Nanobody designs against small ribosomal subunit protein uS9

Target, small ribosomal subunit protein uS9: MIAVKKDKINGDALGTGRRKSSVARVRVRPGSGKITINGKSIEEYFVNDQHRYAITETLEAAGLTESVDLLIRVSGGGMTGQAGAVRMGLARALCSHDEALHDPMREGSFLTRDSRMKERKKPGLRGARRGVQFSKR

Starting nanobody, numbered sequentially like the target: QVQLQESGGGLVQAGGSLRLSCKASGIDLSRYISTWYRQAPGKERELVALIIGPSSTSTVDSVKGRFTISRDNVQNTVYLEMNNLKPEDTAVYYCNARKILVGDDYWGQGTQVTVSS

Co-folded model of the target and the binder:
């Protein structure tokens, strides 16, 4: 089989995501892995590792890390809601380009708006990984 | 040079099982969307199963509950476990690895699966 055939891109993939009062508009294009959120880098905008991972996990799942650039406008709500909105908007952008991704994105919880994210932000207790109530001993 | 090599096809009686393998060289499958397609004589190629990330999968309705796709990133290999095979599953099965938006799209040569009644 002859290796690479690069298909023509019909323009940027676009998606809108919502989480609580947060709205994100996500634009995806071929690139080098640059992620820009409201004019800032992802590290400047989302200082919390969990928020950043919620976004980069979607790219990793699709195999696009370092292959695309993201341009993101997000507003409303708090940082956790905004990260969720961006995650959903990114998944929707990818699915709009390739419908075959819809089912696996749903199975991986990239498209859900359910309360699963609420459960994560509520526990606050990092020791849940070790039952940390006994932080001494 | 990129190669996808399918194996594991063959002749099996209805109700039987097969496991297809697709070993990649020249690319790292963990950085691609991996898909199994099949093509029966006189029909168009159809998607059978797809995996993204470590375990996010889907299968077409006609094989749901019978076929399972998985990927082993250490072996750089994608599998299709096929159980309770039916004559209508008879087809050439193709492995595909692709990267959306940027145009990479690699195919194997195919492996024949024949299910007799």

All structures and binding outcomes here were predicted by computer, and none was measured.

The first design carried D105→S in the nanobody's CDR3 and was disfavored by the calculation. D105 had only grazed the target's K5, and the serine lay just as loosely beside the target's V4, K5, K6 and D7. Removing a negative charge near these lysines may have cost some electrostatic attraction, although the contacts were too light to establish this. The starting nanobody remained the running best.

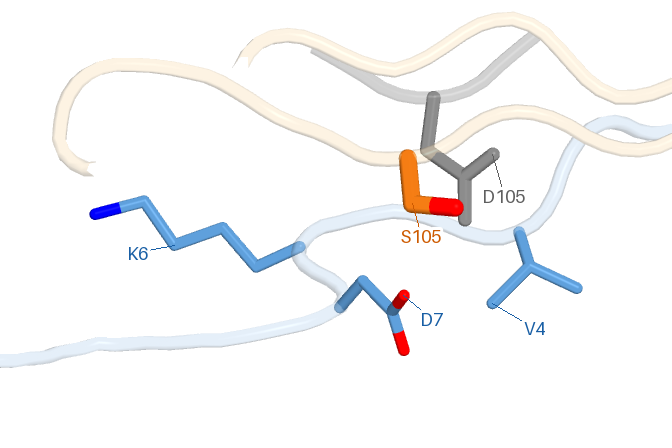
D105→S beside the target's V4, K6 and D7, with the old side chain in gray, the new one in orange and target residues in blue. These views use one predicted model apiece and draw its polar contacts as dashes; the description keeps to bonds found in a majority of the models.

The next design paired I52→L in CDR2 with R98→S in CDR3, and the calculation strongly disfavored it. Before the edits, the nanobody's I52 had rested against the target's A61, P104 and M105, while its R98 had formed a salt bridge with the target's D98. The variant could not be placed reliably on the target, so its new contacts were unknown. Leucine keeps the hydrophobic character of isoleucine, whereas serine has neither the charge nor the reach of arginine. That made loss of the salt bridge the likelier cause, but this design did not separate the edits. Neither was kept.

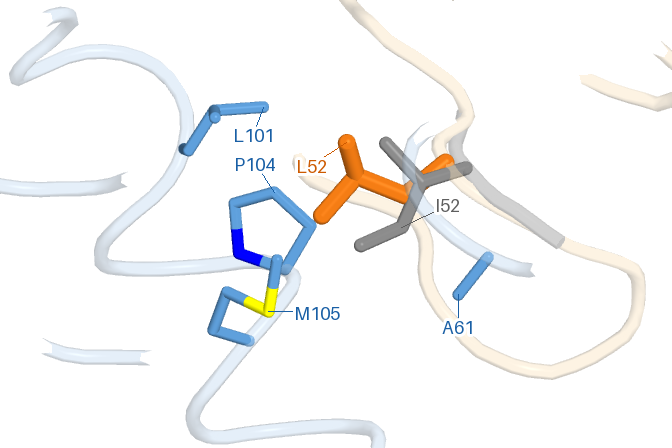
I52→L laid onto the earlier pose, with the target's A61, L101, P104 and M105.

Combining R31→N in CDR1 with S58→M in CDR2 gave a design that was disfavored. The nanobody's R31 had made a salt bridge with the target's E66 and a hydrogen bond to the backbone of its T65. The shorter, neutral asparagine made neither and merely brushed the target's A62 and G63. S58 had lain lightly against the target's D103 and P104, and methionine found no consistent partner. The nanobody shifted, bringing its I52 against the target's L101 and its K99 into a hydrogen bond with the target's S67. These gains evidently did not compensate, and either edit could have contributed to the loss.

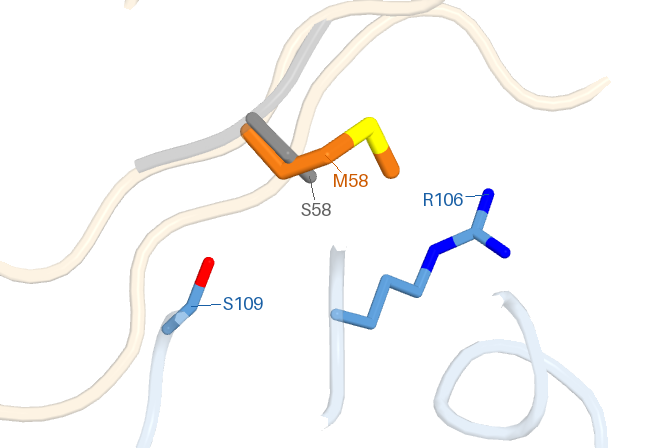
S58→M near the target's R106 and S109, with the old nanobody laid onto the new pose.

R31→K, made alone in CDR1, was also disfavored relative to the starting nanobody. Lysine kept the positive charge but lost both the salt bridge to the target's E66 and the hydrogen bond to the T65 backbone, leaving a faint contact with G63. The nanobody's K99 again gained a hydrogen bond to the target's S67. In this pose, charge alone seemed insufficient: arginine's longer reach and broad guanidinium group probably let it engage a side chain and the backbone together. R31 stayed.

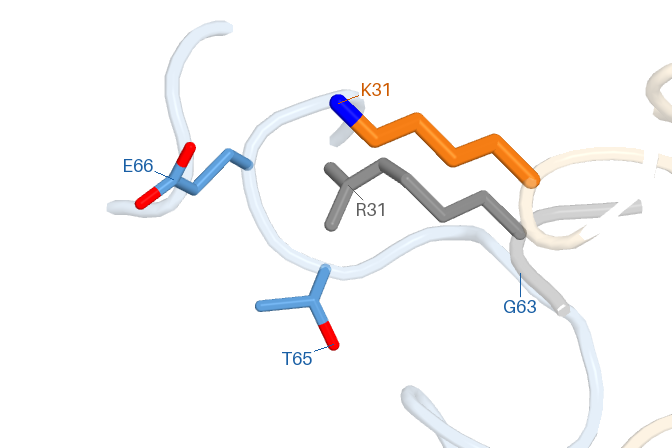
R31→K with the target's G63, T65 and E66.

A design with two CDR2 edits, S56→T and S58→R, was heavily disfavored. The nanobody's S56 had sat against the target's P104, with S58 at the edge of D103 and P104, and the prediction gave no dependable arrangement for the variant. Threonine adds a branch close to the backbone and arginine adds a long charged chain, so either might have crowded this stretch of target helix. The chance for arginine to pair with the target's D103 brought no evident rescue. Both serines were retained.

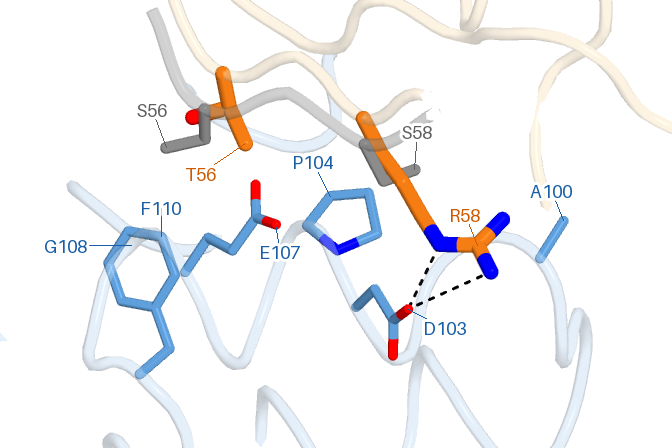
S56→T and S58→R with the target's A100, D103, P104, E107, G108 and F110.

The calculation came out strongly against R98→Y together with G103→E, both in CDR3. The nanobody's R98 had been paired with the target's D98, and its G103 had skimmed the target's K6 and D7. No trustworthy complex emerged after the edits. Tyrosine cannot form the salt bridge, and replacing glycine with glutamate both restricts the loop and adds a charge, so there were plausible causes at each position. The running best was still the starting sequence.

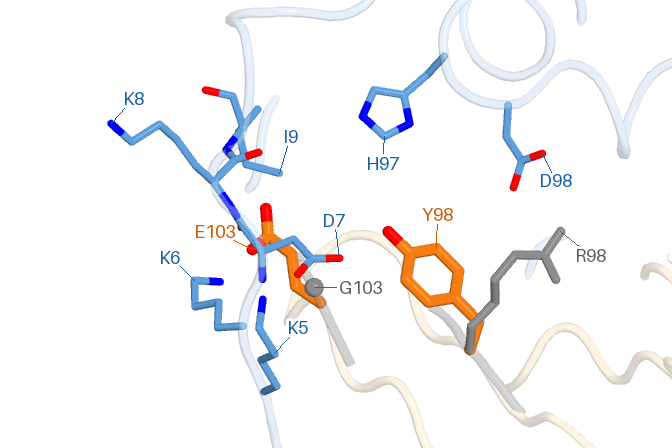
R98→Y and G103→E laid onto the earlier pose, with the target's K5 to I9, H97 and D98.

S58→E on its own in CDR2 was strongly disfavored. The serine had made only slight contact with the target's D103 and P104, yet with glutamate the nanobody no longer had a well-defined position. Repulsion from the target's D103 may have contributed, as may the extra bulk. A residue with little direct contact could evidently still be hard to replace, and the edit was dropped.

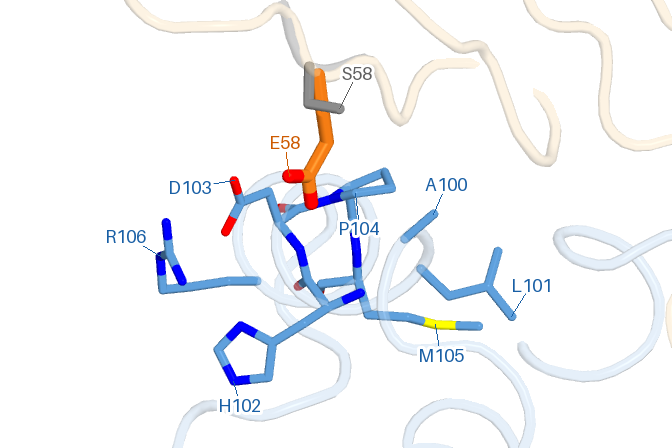
S58→E laid onto the earlier pose, with the target's A100 to R106.

L101→I in the nanobody's CDR3 was favored by the calculation. Leucine had touched the target's A13, V28 and H97. With isoleucine the pose shifted, and the side chain left A13, kept V28 and H97, and reached R29, P30, V68 and L94. The two amino acids have the same size, but isoleucine branches closer to the backbone. That shape apparently fitted better into the largely hydrophobic surface between the target's strands and the helix carrying L94 and H97. This design became the running best, and I101 was carried forward.

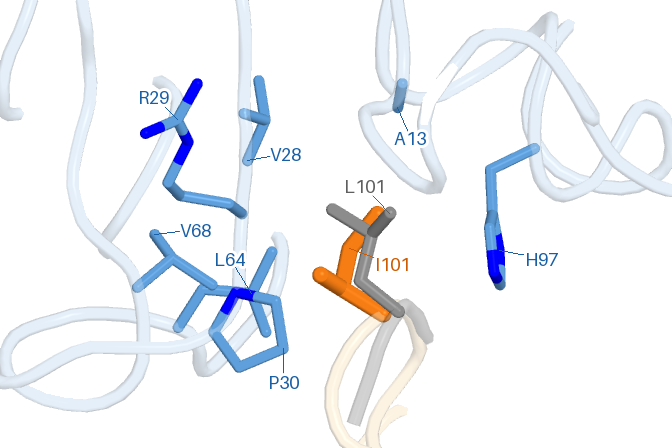
L101→I with the target's A13, V28, R29, P30, L64, V68 and H97, the old nanobody laid onto the new pose.

On that background, the calculation favored G53→Y in CDR2. The glycine had offered a backbone-to-backbone hydrogen bond with the target's A61. Tyrosine preserved the bond and laid its side chain against the target's E60 and A61, while the backbone of the nanobody's T57 gained a hydrogen bond to the target's E107. The likely benefit was that a large side chain covered helix surface that glycine had left open. The running best now carried Y53 and I101.

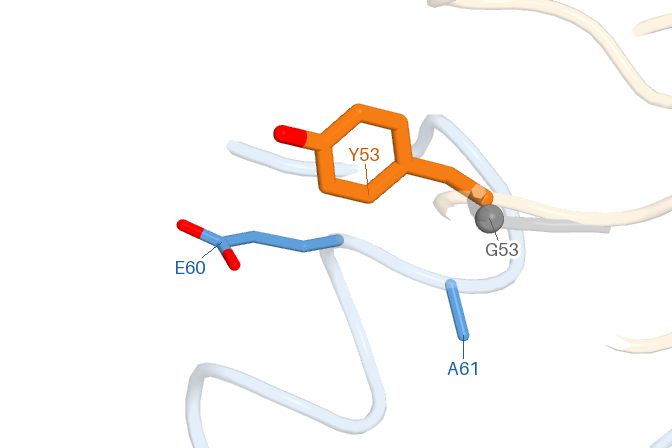
G53→Y with the target's E60 and A61.

I52→L in CDR2, this time alone, was neither favored nor disfavored. Leucine met the same target residues as isoleucine, A61, P104 and M105. The nanobody's S58 gained contact with the target's P104, and its T57 lost the hydrogen bond to E107. This hydrophobic patch seemed to accept either branching pattern. The result also pointed to R98→S as the main problem in the earlier pair, although the background had since changed. The running best kept I52.

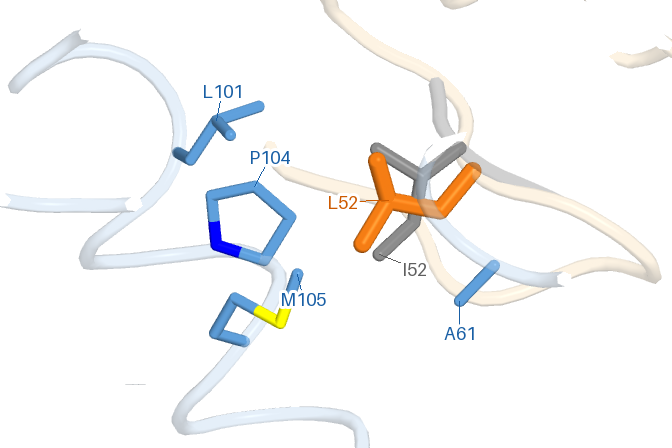
I52→L with the target's A61, L101, P104 and M105.

Replacing the CDR2 tyrosine through Y53→E was disfavored. Glutamate maintained the backbone hydrogen bond and side-chain contact with the target's A61 but lost the contact with E60. In CDR3, I101 registered contact with the target's L94, while V102 came away from the target's P30. A carboxylate was probably a poor neighbor for the acidic E60 and offered less nonpolar surface to A61 than the ring had. Y53 was retained.

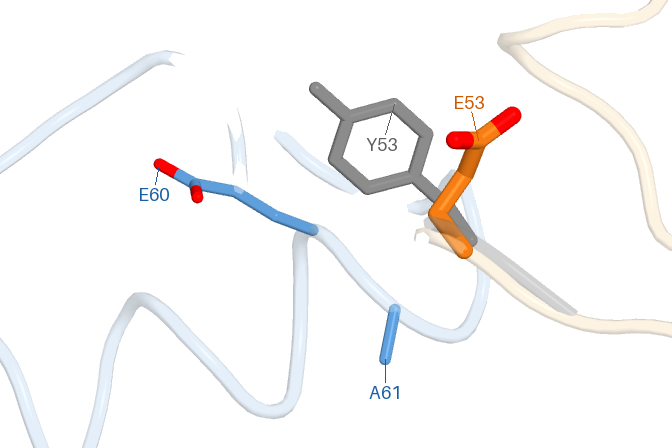
Y53→E with the target's E60 and A61.

The design with S58→I in CDR2 was strongly disfavored. In the running best the serine lay against the target's D103, and isoleucine touched both D103 and P104. The nanobody's I100 also gained contact with the target's L101, but its I52 lost the target's M105 and its T57 lost the hydrogen bond to E107. The bulkier side chain may have disturbed the seating of the rest of CDR2, though these modest changes did not fully explain so large a drop. The serine stayed.

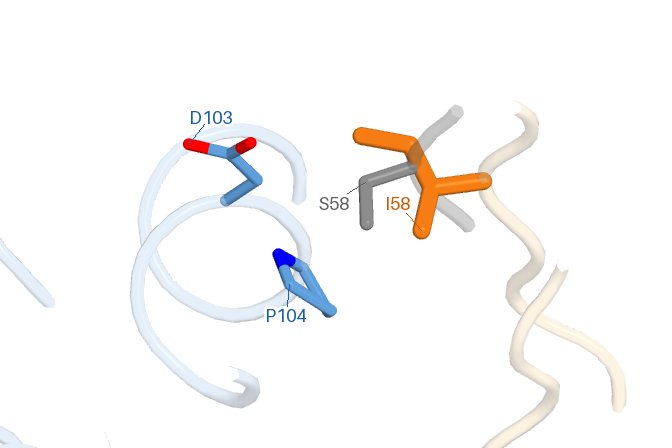
S58→I with the target's D103 and P104.

S58→N in CDR2 and R98→F in CDR3, introduced together, were heavily disfavored by the calculation. The original residues had contacted the target's D103 and D98, respectively, and the variant's placement was too uncertain to assign new contacts. Phenylalanine removed the charge needed for the salt bridge, and asparagine, though polar, is larger than serine. Both positions had featured in earlier losses, so the effect could not be assigned to one of them. Neither edit was carried forward.

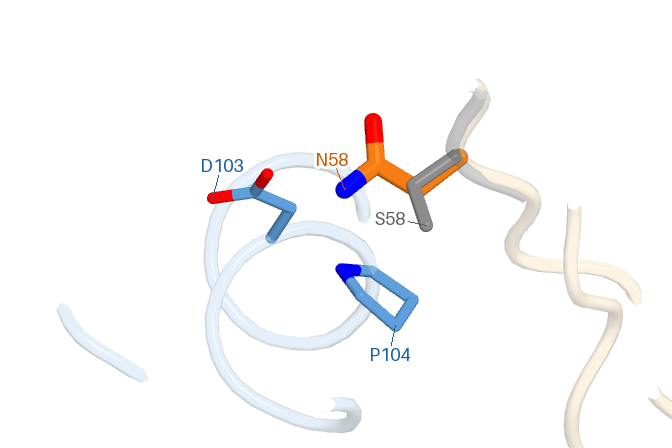
S58→N laid onto the earlier pose, with the target's D103 and P104.

For V102→R in CDR3, the calculation was strongly unfavorable. Valine had nestled against the target's P30 and S67. Arginine stayed in contact with S67 and made hydrogen bonds to the backbone of the target's G31 and S67, but it gave up P30. The pose shifted, and the nanobody's T57 lost its hydrogen bond to the target's E107. The new polar bonds apparently did not make up for losing a compact hydrophobic fit against the proline. V102 was kept.

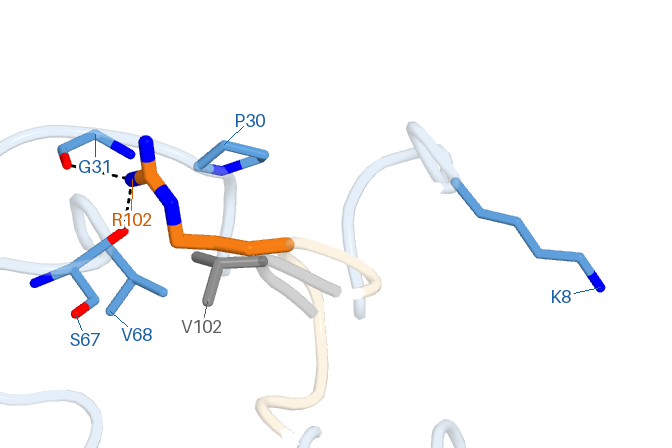
V102→R with the target's K8, P30, G31, S67 and V68.

The calculation favored the combination of L50→I and Y53→M in CDR2. Isoleucine contacted the target's A100 and P104, just as leucine had. Methionine kept the backbone hydrogen bond to the target's A61, and its side chain lay on A61 and A62 where tyrosine had lain on E60 and A61. The nanobody's I100 gained contact with the target's L101, and its T57 lost the hydrogen bond to E107, which was therefore dispensable here. A flexible nonpolar chain plausibly suited the two alanines, but the gain could not be credited to either edit alone. Both entered the running best.

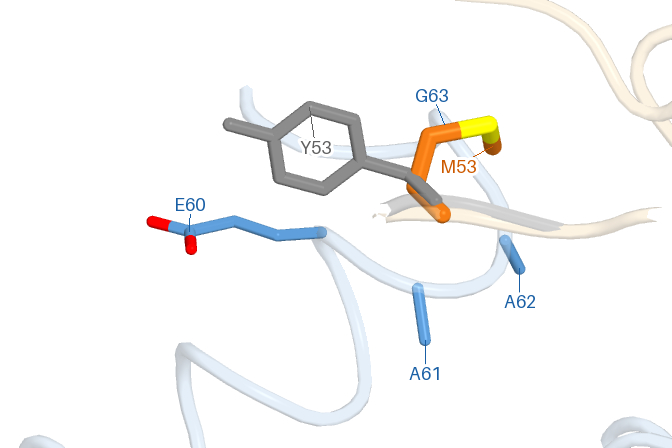
Y53→M with the target's E60, A61, A62 and G63.

R31→H in CDR1 left the calculated outcome essentially unchanged. In the running best, R31 no longer made its original bonds to the target's T65 and E66 and only grazed G63, as histidine also did. This probably explained why replacing it had been costly in the starting nanobody but mattered little here. R31 was retained.

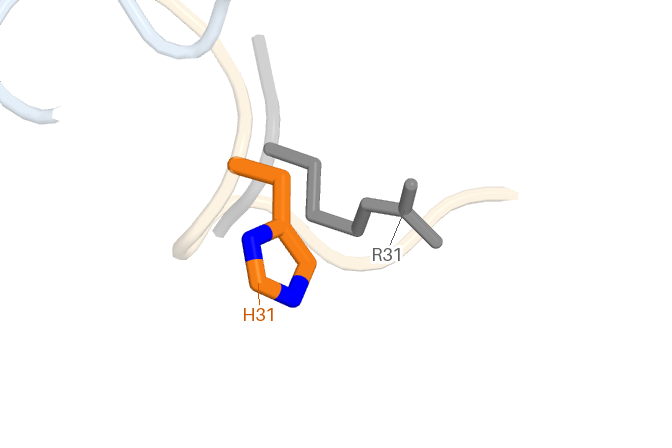
R31→H, with no target residue close enough to be drawn.

The best design overall carried L50→I, G53→M and L101→I. It was strongly favored over the start by the calculation, and its interface was predicted with confidence.

Final nanobody: QVQLQESGGGLVQAGGSLRLSCKASGIDLSRYISTWYRQAPGKERELVAIIIMPSSTSTVDSVKGRFTISRDNVQNTVYLEMNNLKPEDTAVYYCNARKIIVGDDYWGQGTQVTVSS

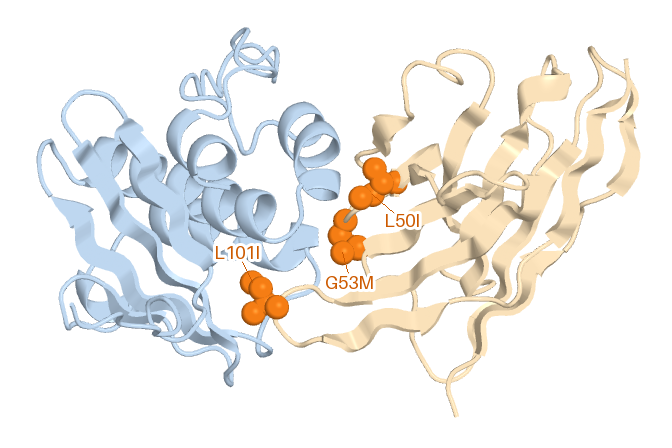
The final complex, with the target in pale blue, the nanobody in pale orange and side chains that differ from the start as orange spheres.

The predictions favored a nanobody that covered two neighboring, mostly hydrophobic areas of uS9. In CDR3, I101 fitted against the target's V28, R29, P30, V68 and H97 and was preferred to leucine. It was flanked by I100, on the target's L64, L94, D98 and L101, and by a compact V102 on P30 and S67. On the target's helices, the nanobody's I33 covered A62 and L101, I50 covered A100 and P104, and either isoleucine or leucine at 52 covered A61, P104 and M105. Position 53 did best with a sizeable uncharged side chain, tyrosine or methionine, and its backbone bond to the target's A61 persisted in every variant there.

Among the polar residues, the predictions supported keeping the nanobody's R98 opposite the target's D98, although R98 was only ever replaced alongside another edit. K99 supplied a hydrogen bond to the target's G63 backbone, and R31 appeared to matter only while it reached the target's T65 and E66. The changes to avoid, as calculated, were glutamate at 53, arginine at 102, serine in place of D105, and larger residues in place of S58, where every design that replaced the serine was disfavored.